The target is the delta subunit of a bacterial RNA polymerase, from Bacillota; the chain shown may be only one domain of it. The binder is a minibinder of 79 residues. Every structure and every effect on binding described here is computed, not measured, and could be mistaken.

Target sequence: MVALTKTGQYIVTPDNGTLSYIKKVVGIVAVREISEVENRRSNTELSYTFHGRDVYTYTGAKLASGHITFEEVGLELPVEEILELPVVKTLIEENLVRGTIDILDVRFGSLWTSITRDDFYALKPKFGDRFEVTIFNNDMLVYQNQVTYGKSFADVRIGQPIIYINSLYRVGLAINQGSFAKVYNVGVGSNWHIEIKRLGD
Starting binder sequence: HDSEEEKKRKKKRLKEIRKEGKKILKQIWALFERMDRGEDNEETNREFHSLISRYLELEREAEQLNGMAAPVIFLGVPF

Modelled complex:
């Protein structure tokens, strides 16, 4: 799918759930389903392995270079039919916020959480503060460490984790020049929970 | 809170990211045209990954500036 945002960007994604967050935070003017007949790179129809290259990147590059218009991407979908993911309320306590891991940003291997910037600000964070981050898959603890809150990935050493605010104003987790999801074997979905705890002093 | 000077610097950088990103997407399109003419092999696939990696670094920088500047954003797309 390709969505046109109210801010004038095109979002290329296979996942309707991703567009639910974009619609809420940025706004969506229109969305189109990619016509693979018209816009898939020729002679690639049987190769699912290169779908990201030959359908999504191909369409995105074709659109950005002016070789197709947004209308030529494919059939328009009603914006009202964008999937609504279940809204998991952030639990906010005096020194703790708890949410879910909603999106794996495969571009960077970073995790985008349900915890909003405003939810996280209840902890009164300052750049450079360290927080205890705990990640569960249901009842199984998968990750626990102290993680620095920063404005730039360069605020930590290469290979070190960072808490940051993403372009959708959600709390994200990343590794400076690495994949957090691959290194720690973390997934996404309603069974994946994250807690961020402010440590004393 | 960012100062007014810091806000202007961020806005300027986001505009630069948008221009650079569009240039890279045009380079990717030119690479696809070469591949369509018969240069679809390991070398051109490595060129694709090099270009998309440079593009993703611009998107990463825009995200760190709390902005959406790249003209096309690939979300949930496996490369």
């Amino acid at each position: 799918m390709v969505a046109l945002t109210k801010t004038g960007q095109y979002i290329v994604t296979p996942d309707n759930g991703t567009l639910s967050y974009i619609k809420k935070v940025v706004g969506i003017v229109a969305v189109r389903e990619i016509s693979e007949v018209e816009n898939r790179r020729s002679n690639t129809e049987l190769s699912y392995t290169f779908h990201g290259r030959d359908v999504y990147t191909y369409t995105g590059a074709k659109l950005a270079s002016g070789h197709i218009t947004f209308e030529e991407v494919g059939l328009e979908l009603p914006v009202e039919e964008i999937l609504e993911l279940p809204v998991v309320k952030t639990l906010i306590e005096e020194n703790l916020v708890r949410g879910t891991i909603d999106i794996l940003d495969v571009r960077f291997g970073s995790l985008w959480t349900s915890i909003t910037r405003d939810d996280f600000y209840a902890l009164k964070p300052k750049f450079g503060d360290r927080f205890e981050v705990t990640i569960f898959n249901n009842d199984m603890l998968v990750y626990q460490n102290q993680v620095t809150y920063g404005k730039s990935f360069a605020d930590v050493r290469i290979g070190q984790p960072i808490i940051y605010i993403n372009s959708l104003y959600r709390v994200g987790l990343a590794i400076n020049q690495g994949s957090f999801a691959k290194v720690y074997n973390v997934g996404v979905g309603s069974n994946w929970h994250i807690e961020i705890k402010r440590l004393g002093d | 809170h960012d100062s007014e000077e810091e806000k202007k610097r961020k806005k300027k950088r986001l505009k630069e990211i948008r221009k650079e990103g569009k240039k890279i997407l045009k380079q990717i399109w030119a690479l696809f045209e070469r591949m369509d003419r018969g240069e679809d092999n390991e070398e051109t696939n490595r060129e694709f990954h090099s270009l998309i990696s440079r593009y993703l670094e611009l998107e990463r920088e825009a995200e760190q500036l709390n902005g959406m500047a790249a003209p096309v954003i690939f979300l949930g797309v496996p490369f």

The starting design sits on the target with two helices and a C-terminal loop. From helix 1, the binder's L25, I28 and W29 lie against the target helix that carries A61 and A64, while its F32 nestles among the target's R41, R53, T57 and Y58. From helix 2, the binder's F48 covers R53 and T57, E59 forms a salt bridge with R107, and E63 reaches a polar patch around R107, W112, Y164 and S167. The loop runs beside the target strand Q9 to T13, where the backbones of the binder's P71, I73 and L75 hydrogen-bond with the strand's backbone, and F74 and L75 add greasy contacts.

Each mutant below is compared with the parent sequence, the best design so far. An edit that improves the prediction joins the parent; any other is dropped.

Q: What does E63M do to predicted binding?

A: It weakens it. In the parent, E63 on helix 2 has a salt bridge with the target's R107 and hydrogen bonds to W112 and Y164, though it also sits near the like-charged D105. M63 keeps only packing on Y164. Methionine has no charge and little capacity for hydrogen bonding, which probably explains the loss at so polar a site.

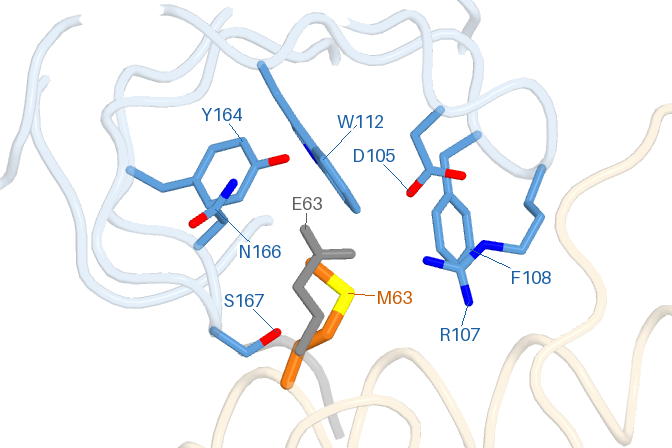
Close-up of E63M, with the old side chain gray, the new one orange, and the target's D105, R107, F108, W112, Y164, N166 and S167 blue. Only one of the repeated predictions is pictured each time, with dashes for its possible hydrogen bonds; the text counts only contacts that most of the models share.

Q: Do F32R and L56E, made together, confer improved recognition of the target?

A: No, recognition is predicted to be far worse, and the model no longer places the binder with confidence. F32, on helix 1, had packed on the target's R41, R53, T57 and Y58; L56, on helix 2, had packed on R107. Putting a charged side chain where the phenylalanine ring sat is a likely cause, but the pair can't be separated here.

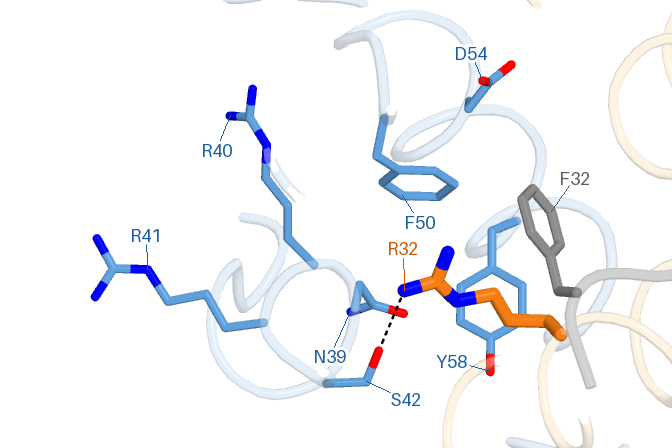
Close-up of F32R, with the target's N39, R40, R41, S42, F50, D54 and Y58 drawn.

Q: How would you characterise the predicted impact of F48Y on the bound state?

A: The bound state is essentially unaltered. F48, on helix 2, packs on the target's R53 and T57. Y48 does the same and adds a hydrogen bond to T57, while a few contacts fade elsewhere, including the binder's E63 against W112. Tyrosine is also a large aromatic, so it presumably fills the same space. The parent keeps F48.

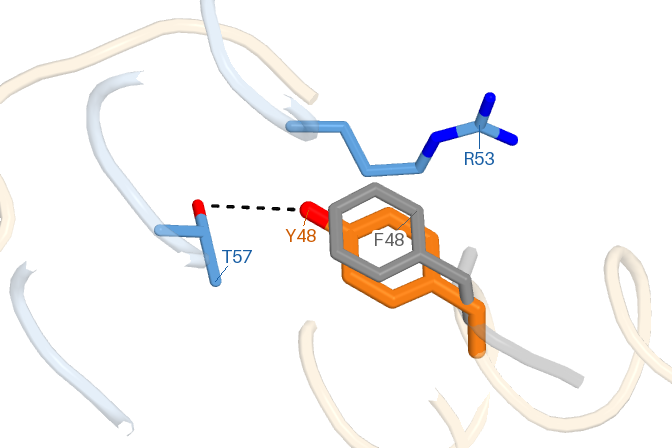
Close-up of F48Y, with the target's R53 and T57 drawn.

Q: Say what L25D does to the predicted interaction with the target.

A: It loosens the interaction severely, and no reliable pose remains. L25, on helix 1, rests on the target's A64. Aspartate brings a negative charge to a spot that had been greasy, which is probably unfavourable. Still, one modest contact seems too little to account for so large a loss.

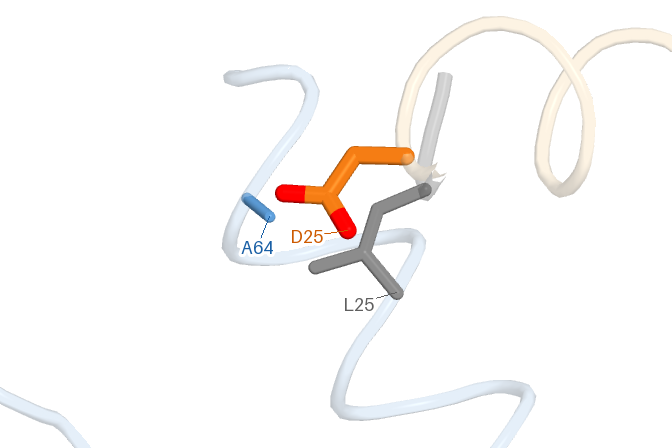
Close-up of L25D, the variant laid onto the earlier design's pose, with the target's A64 drawn.

Q: If F74A were the only difference from the parent sequence, would predicted binding remain the same?

A: No, it would decrease. F74, in the C-terminal loop, packs on the target's V12, T57 and G60, and its backbone hydrogen-bonds to R107. A74 makes only marginal contact with Y10 and V12, and that backbone hydrogen bond disappears. Alanine is probably just too small to cover the surface that the phenylalanine ring did.

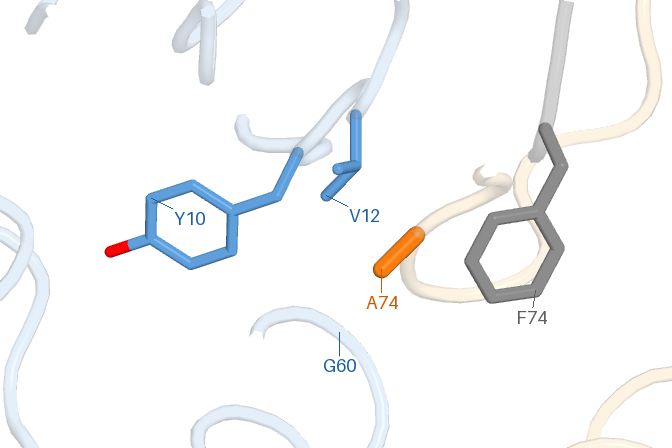
Close-up of F74A, the old binder laid onto the new pose, with the target's Y10, V12 and G60 drawn.

Q: What does M68N do to predicted binding?

A: It weakens it. M68, in the loop after helix 2, packs on the target's Q9 and hydrogen-bonds to it through its backbone. N68 still packs there, but the hydrogen bond is gone. Further away, the binder's E63 loses its salt bridge with R107. Asparagine is shorter and more polar than methionine, so it may fit less well, though the contacts don't settle the matter.

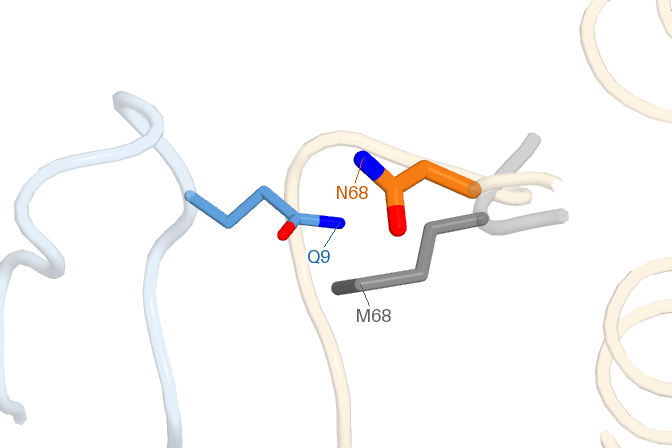
Close-up of M68N, the old binder laid onto the new pose, with the target's Q9 drawn.

Q: Do L56Y and G67L, made together, confer improved recognition of the target?

A: No, recognition is predicted to worsen. Y56, on helix 2, keeps the old leucine's packing on the target's R107 and adds F108. Position 67, in the following loop, only grazes S167 both before and after. Nothing in these contacts explains the decline, and neither edit can be singled out.

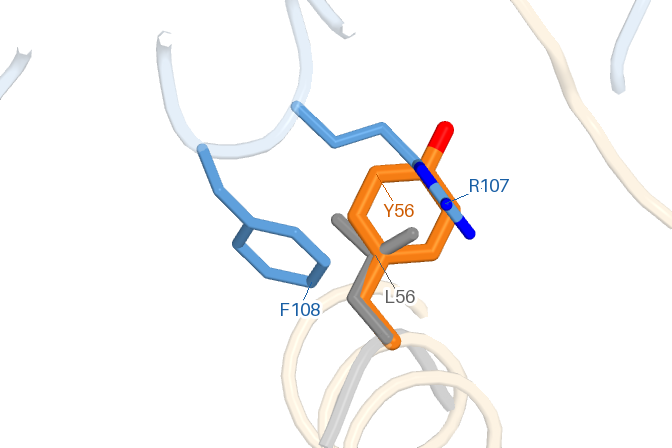
Close-up of L56Y, with the target's R107 and F108 drawn.

Q: How would you characterise the predicted impact of L75Q on the bound state?

A: The bound state is much the same. L75, in the C-terminal loop, packs on the target's I11, T18 and I22, while its backbone hydrogen-bonds to V12 and T13. Q75 keeps both backbone links and the T18 contact, gives up I11 and I22, and gains a hydrogen bond to R107. The new polar contact may offset the lost greasy ones.

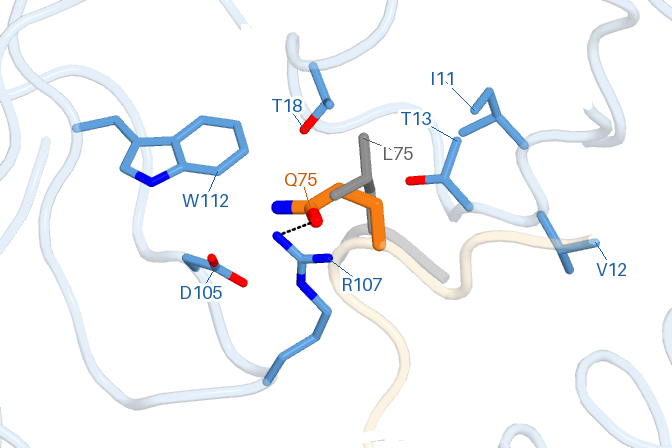
Close-up of L75Q, with the target's I11, V12, T13, T18, D105, R107 and W112 drawn.

Q: Say what E59K and L75R together do to the predicted interaction with the target.

A: They loosen it drastically, leaving no trustworthy pose. In the parent, E59 on helix 2 forms a salt bridge with the target's R107, and L75 packs on I11, T18 and I22. Lysine at 59 would swap an attraction to R107 for a repulsion, a plausible contributor. How much L75R adds is unknown.

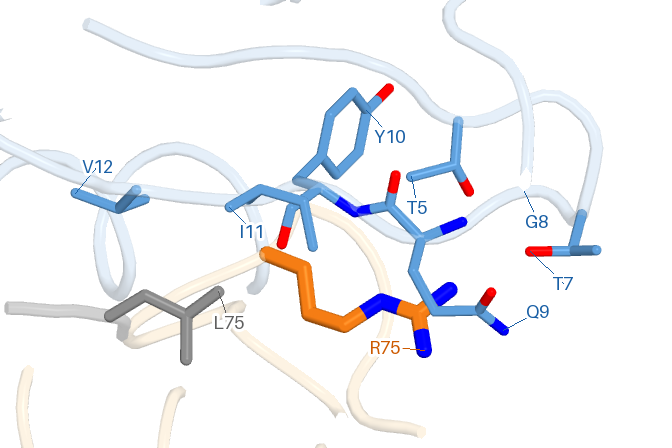
Close-up of L75R, the variant laid onto the earlier design's pose, with the target's T5, T7, G8, Q9, Y10, I11 and V12 drawn.

Q: If F32E and P78S were the only differences from the parent sequence, would predicted binding remain the same?

A: No, it would fall sharply. E32 gains a salt bridge with the target's R41 and a hydrogen bond to Y58, but loses the phenylalanine's packing on R53 and T57. S78, like P78, touches the target only lightly. The whole binder shifts, and L25 and W29 lose contacts with A64 and A61. Swapping a greasy ring for a charge is the likelier culprit, though the edits were not tried apart.

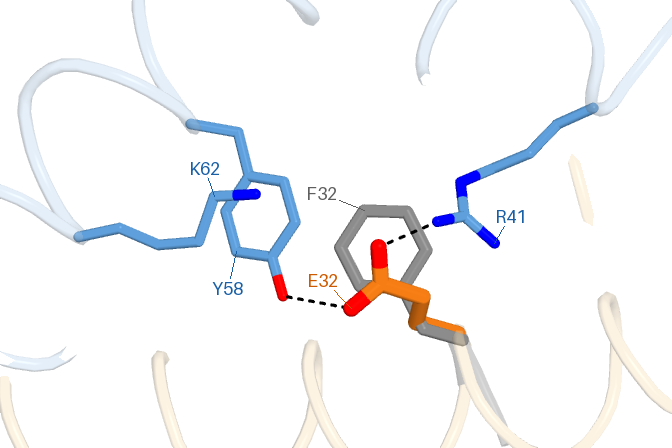
Close-up of F32E, the old binder laid onto the new pose, with the target's R41, Y58 and K62 drawn.

Q: What do L56T and L75H, made together, do to predicted binding?

A: Nothing notable; binding holds steady. T56 packs on the target's F108 instead of R107. H75 keeps the backbone hydrogen bonds to V12 and T13, loses I11 and I22, and gains a hydrogen bond to T18 and packing on D105. As histidine is polar, its new contacts may make up for the lost greasy ones.

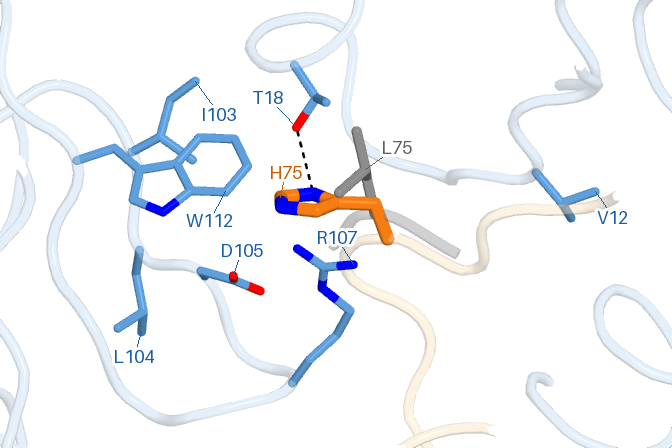
Close-up of L75H, with the target's V12, T18, I103, L104, D105, R107 and W112 drawn.

Q: Does E63D confer improved recognition of the target?

A: Yes, recognition is predicted to improve, and D63 joins the parent sequence. The shorter acid gives up E63's salt bridge with the target's R107 and its contacts with W112, and it still sits near the like-charged D105. But it keeps the hydrogen bond to Y164 and gains others to S167, through both side chain and backbone. The binder's N66 also gains one to the backbone of N166. These added hydrogen bonds probably outweigh the lost salt bridge.

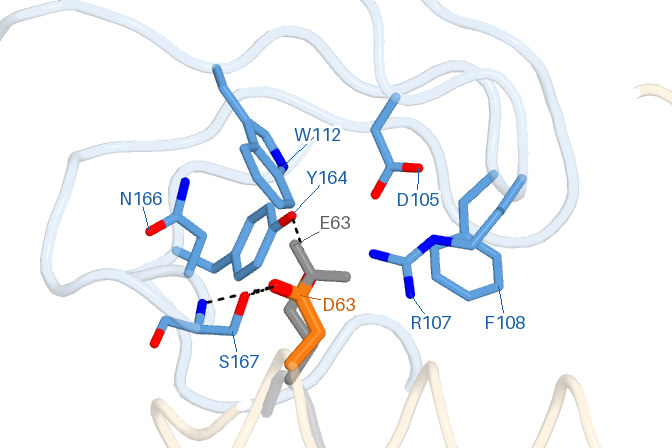
Close-up of E63D, with the target's D105, R107, F108, W112, Y164, N166 and S167 drawn.

Q: How would you characterise the predicted impact of N66G and G76N together on the bound state?

A: The bound state is destabilised. In the parent, which now carries D63, the side chain of N66 hydrogen-bonds to the backbone of the target's I165 and N166 and packs on Y169. G66 has no side chain to do this, a likely reason for the loss. N76 gains a hydrogen bond to T18 and packing on V106, evidently not enough to compensate. The two edits remain unseparated.

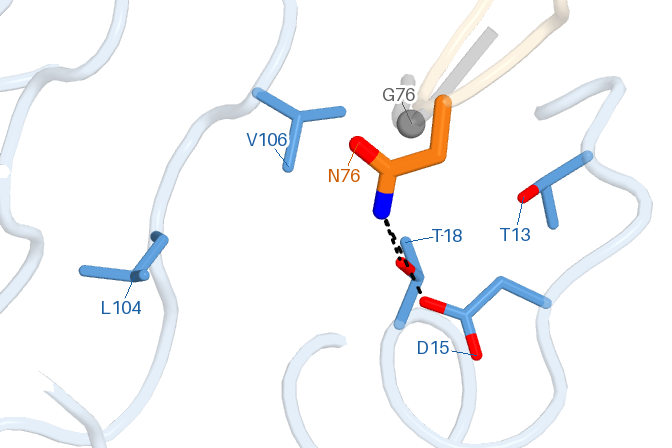
Close-up of G76N, with the target's T13, D15, T18, L104 and V106 drawn.

Q: Say what N45Q and D63H together do to the predicted interaction with the target.

A: They loosen it. Q45, on helix 2, merely grazes the target's R53, to which N45 had hydrogen-bonded. H63 packs on N166 but loses every hydrogen bond that D63 made to Y164 and S167. Either loss of polar contacts could contribute, and the result doesn't divide the blame.

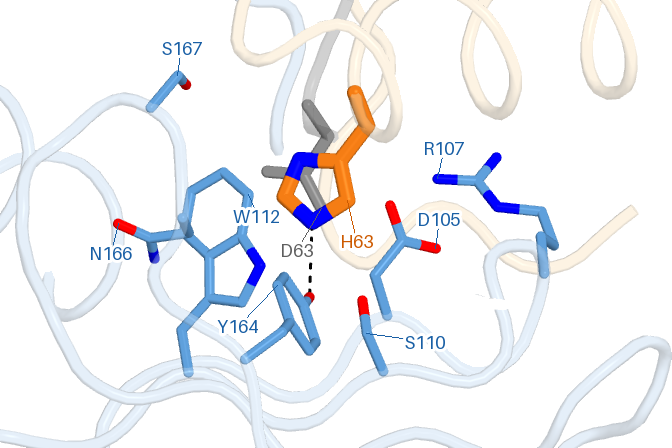
Close-up of D63H, with the target's D105, R107, S110, W112, Y164, N166 and S167 drawn.

Q: If F48W and G67A were the only differences from the parent sequence, would predicted binding remain the same?

A: No, it would increase, and both edits are carried forward. W48 packs on the target's R53 and T57, just as F48 did, and A67 still only skims S167. The binder's I28 gains packing on T57, while P71 loses its backbone hydrogen bond with Y10. Tryptophan's larger aromatic surface may help, but the contacts scarcely show why, and the alanine's share is unknown.

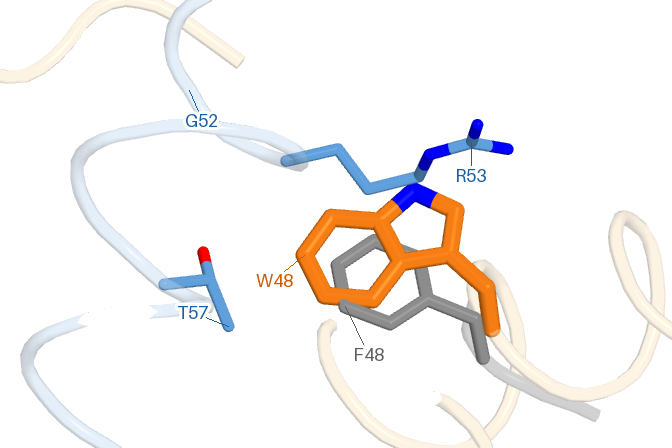
Close-up of F48W, with the target's G52, R53 and T57 drawn.

The best design is therefore the start with E63D, F48W and G67A, and it is predicted to bind far more strongly than the start.

Final binder sequence: HDSEEEKKRKKKRLKEIRKEGKKILKQIWALFERMDRGEDNEETNREWHSLISRYLELEREADQLNAMAAPVIFLGVPF

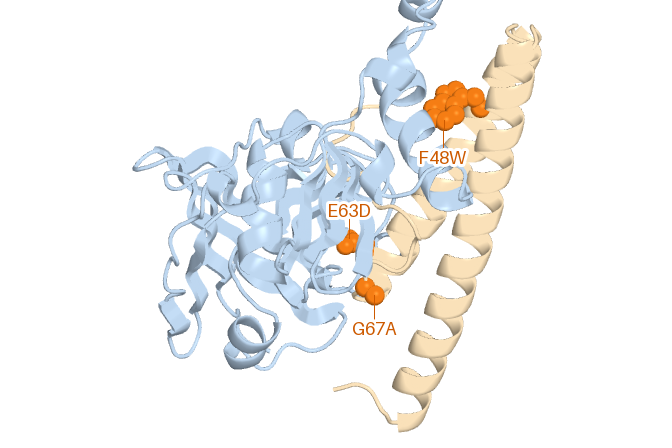
The whole final complex, with the target pale blue, the binder pale orange, and the side chains that differ from the start shown as orange spheres.

Q: What does this target want from a binder?

A: On helix 1, the predictions favor greasy side chains against the target helix around T57 to A64. Leucine at 25 should not become aspartate, and phenylalanine at 32 looks preferable to either charge, although both charged versions came with a second edit. W29 contacts the same helix but was never varied. At 48, on helix 2, any large aromatic seems to serve; tryptophan is in the best design, alongside G67A.

Around Y164 and S167, position 63 favors a short acid that can hydrogen-bond. Glutamate is workable but weaker, methionine is worse, and histidine did poorly in company with N45Q. Nearby, asparagine at 66 and an acid at 59, facing R107, look worth keeping, though each was changed only as part of a pair.

Along the target strand Q9 to T13, the backbone of the binder's loop does much of the work. Phenylalanine at 74 supplies bulk that alanine lacks, and methionine at 68 is preferred to asparagine. Position 75 is more forgiving: glutamine holds steady, as does histidine paired with L56T, while arginine appeared only in a failed pair. Position 56 gives no clear lesson. Above all, the predictions advise against placing charge on the greasy helix 1 face or losing the hydrogen bonds at 63.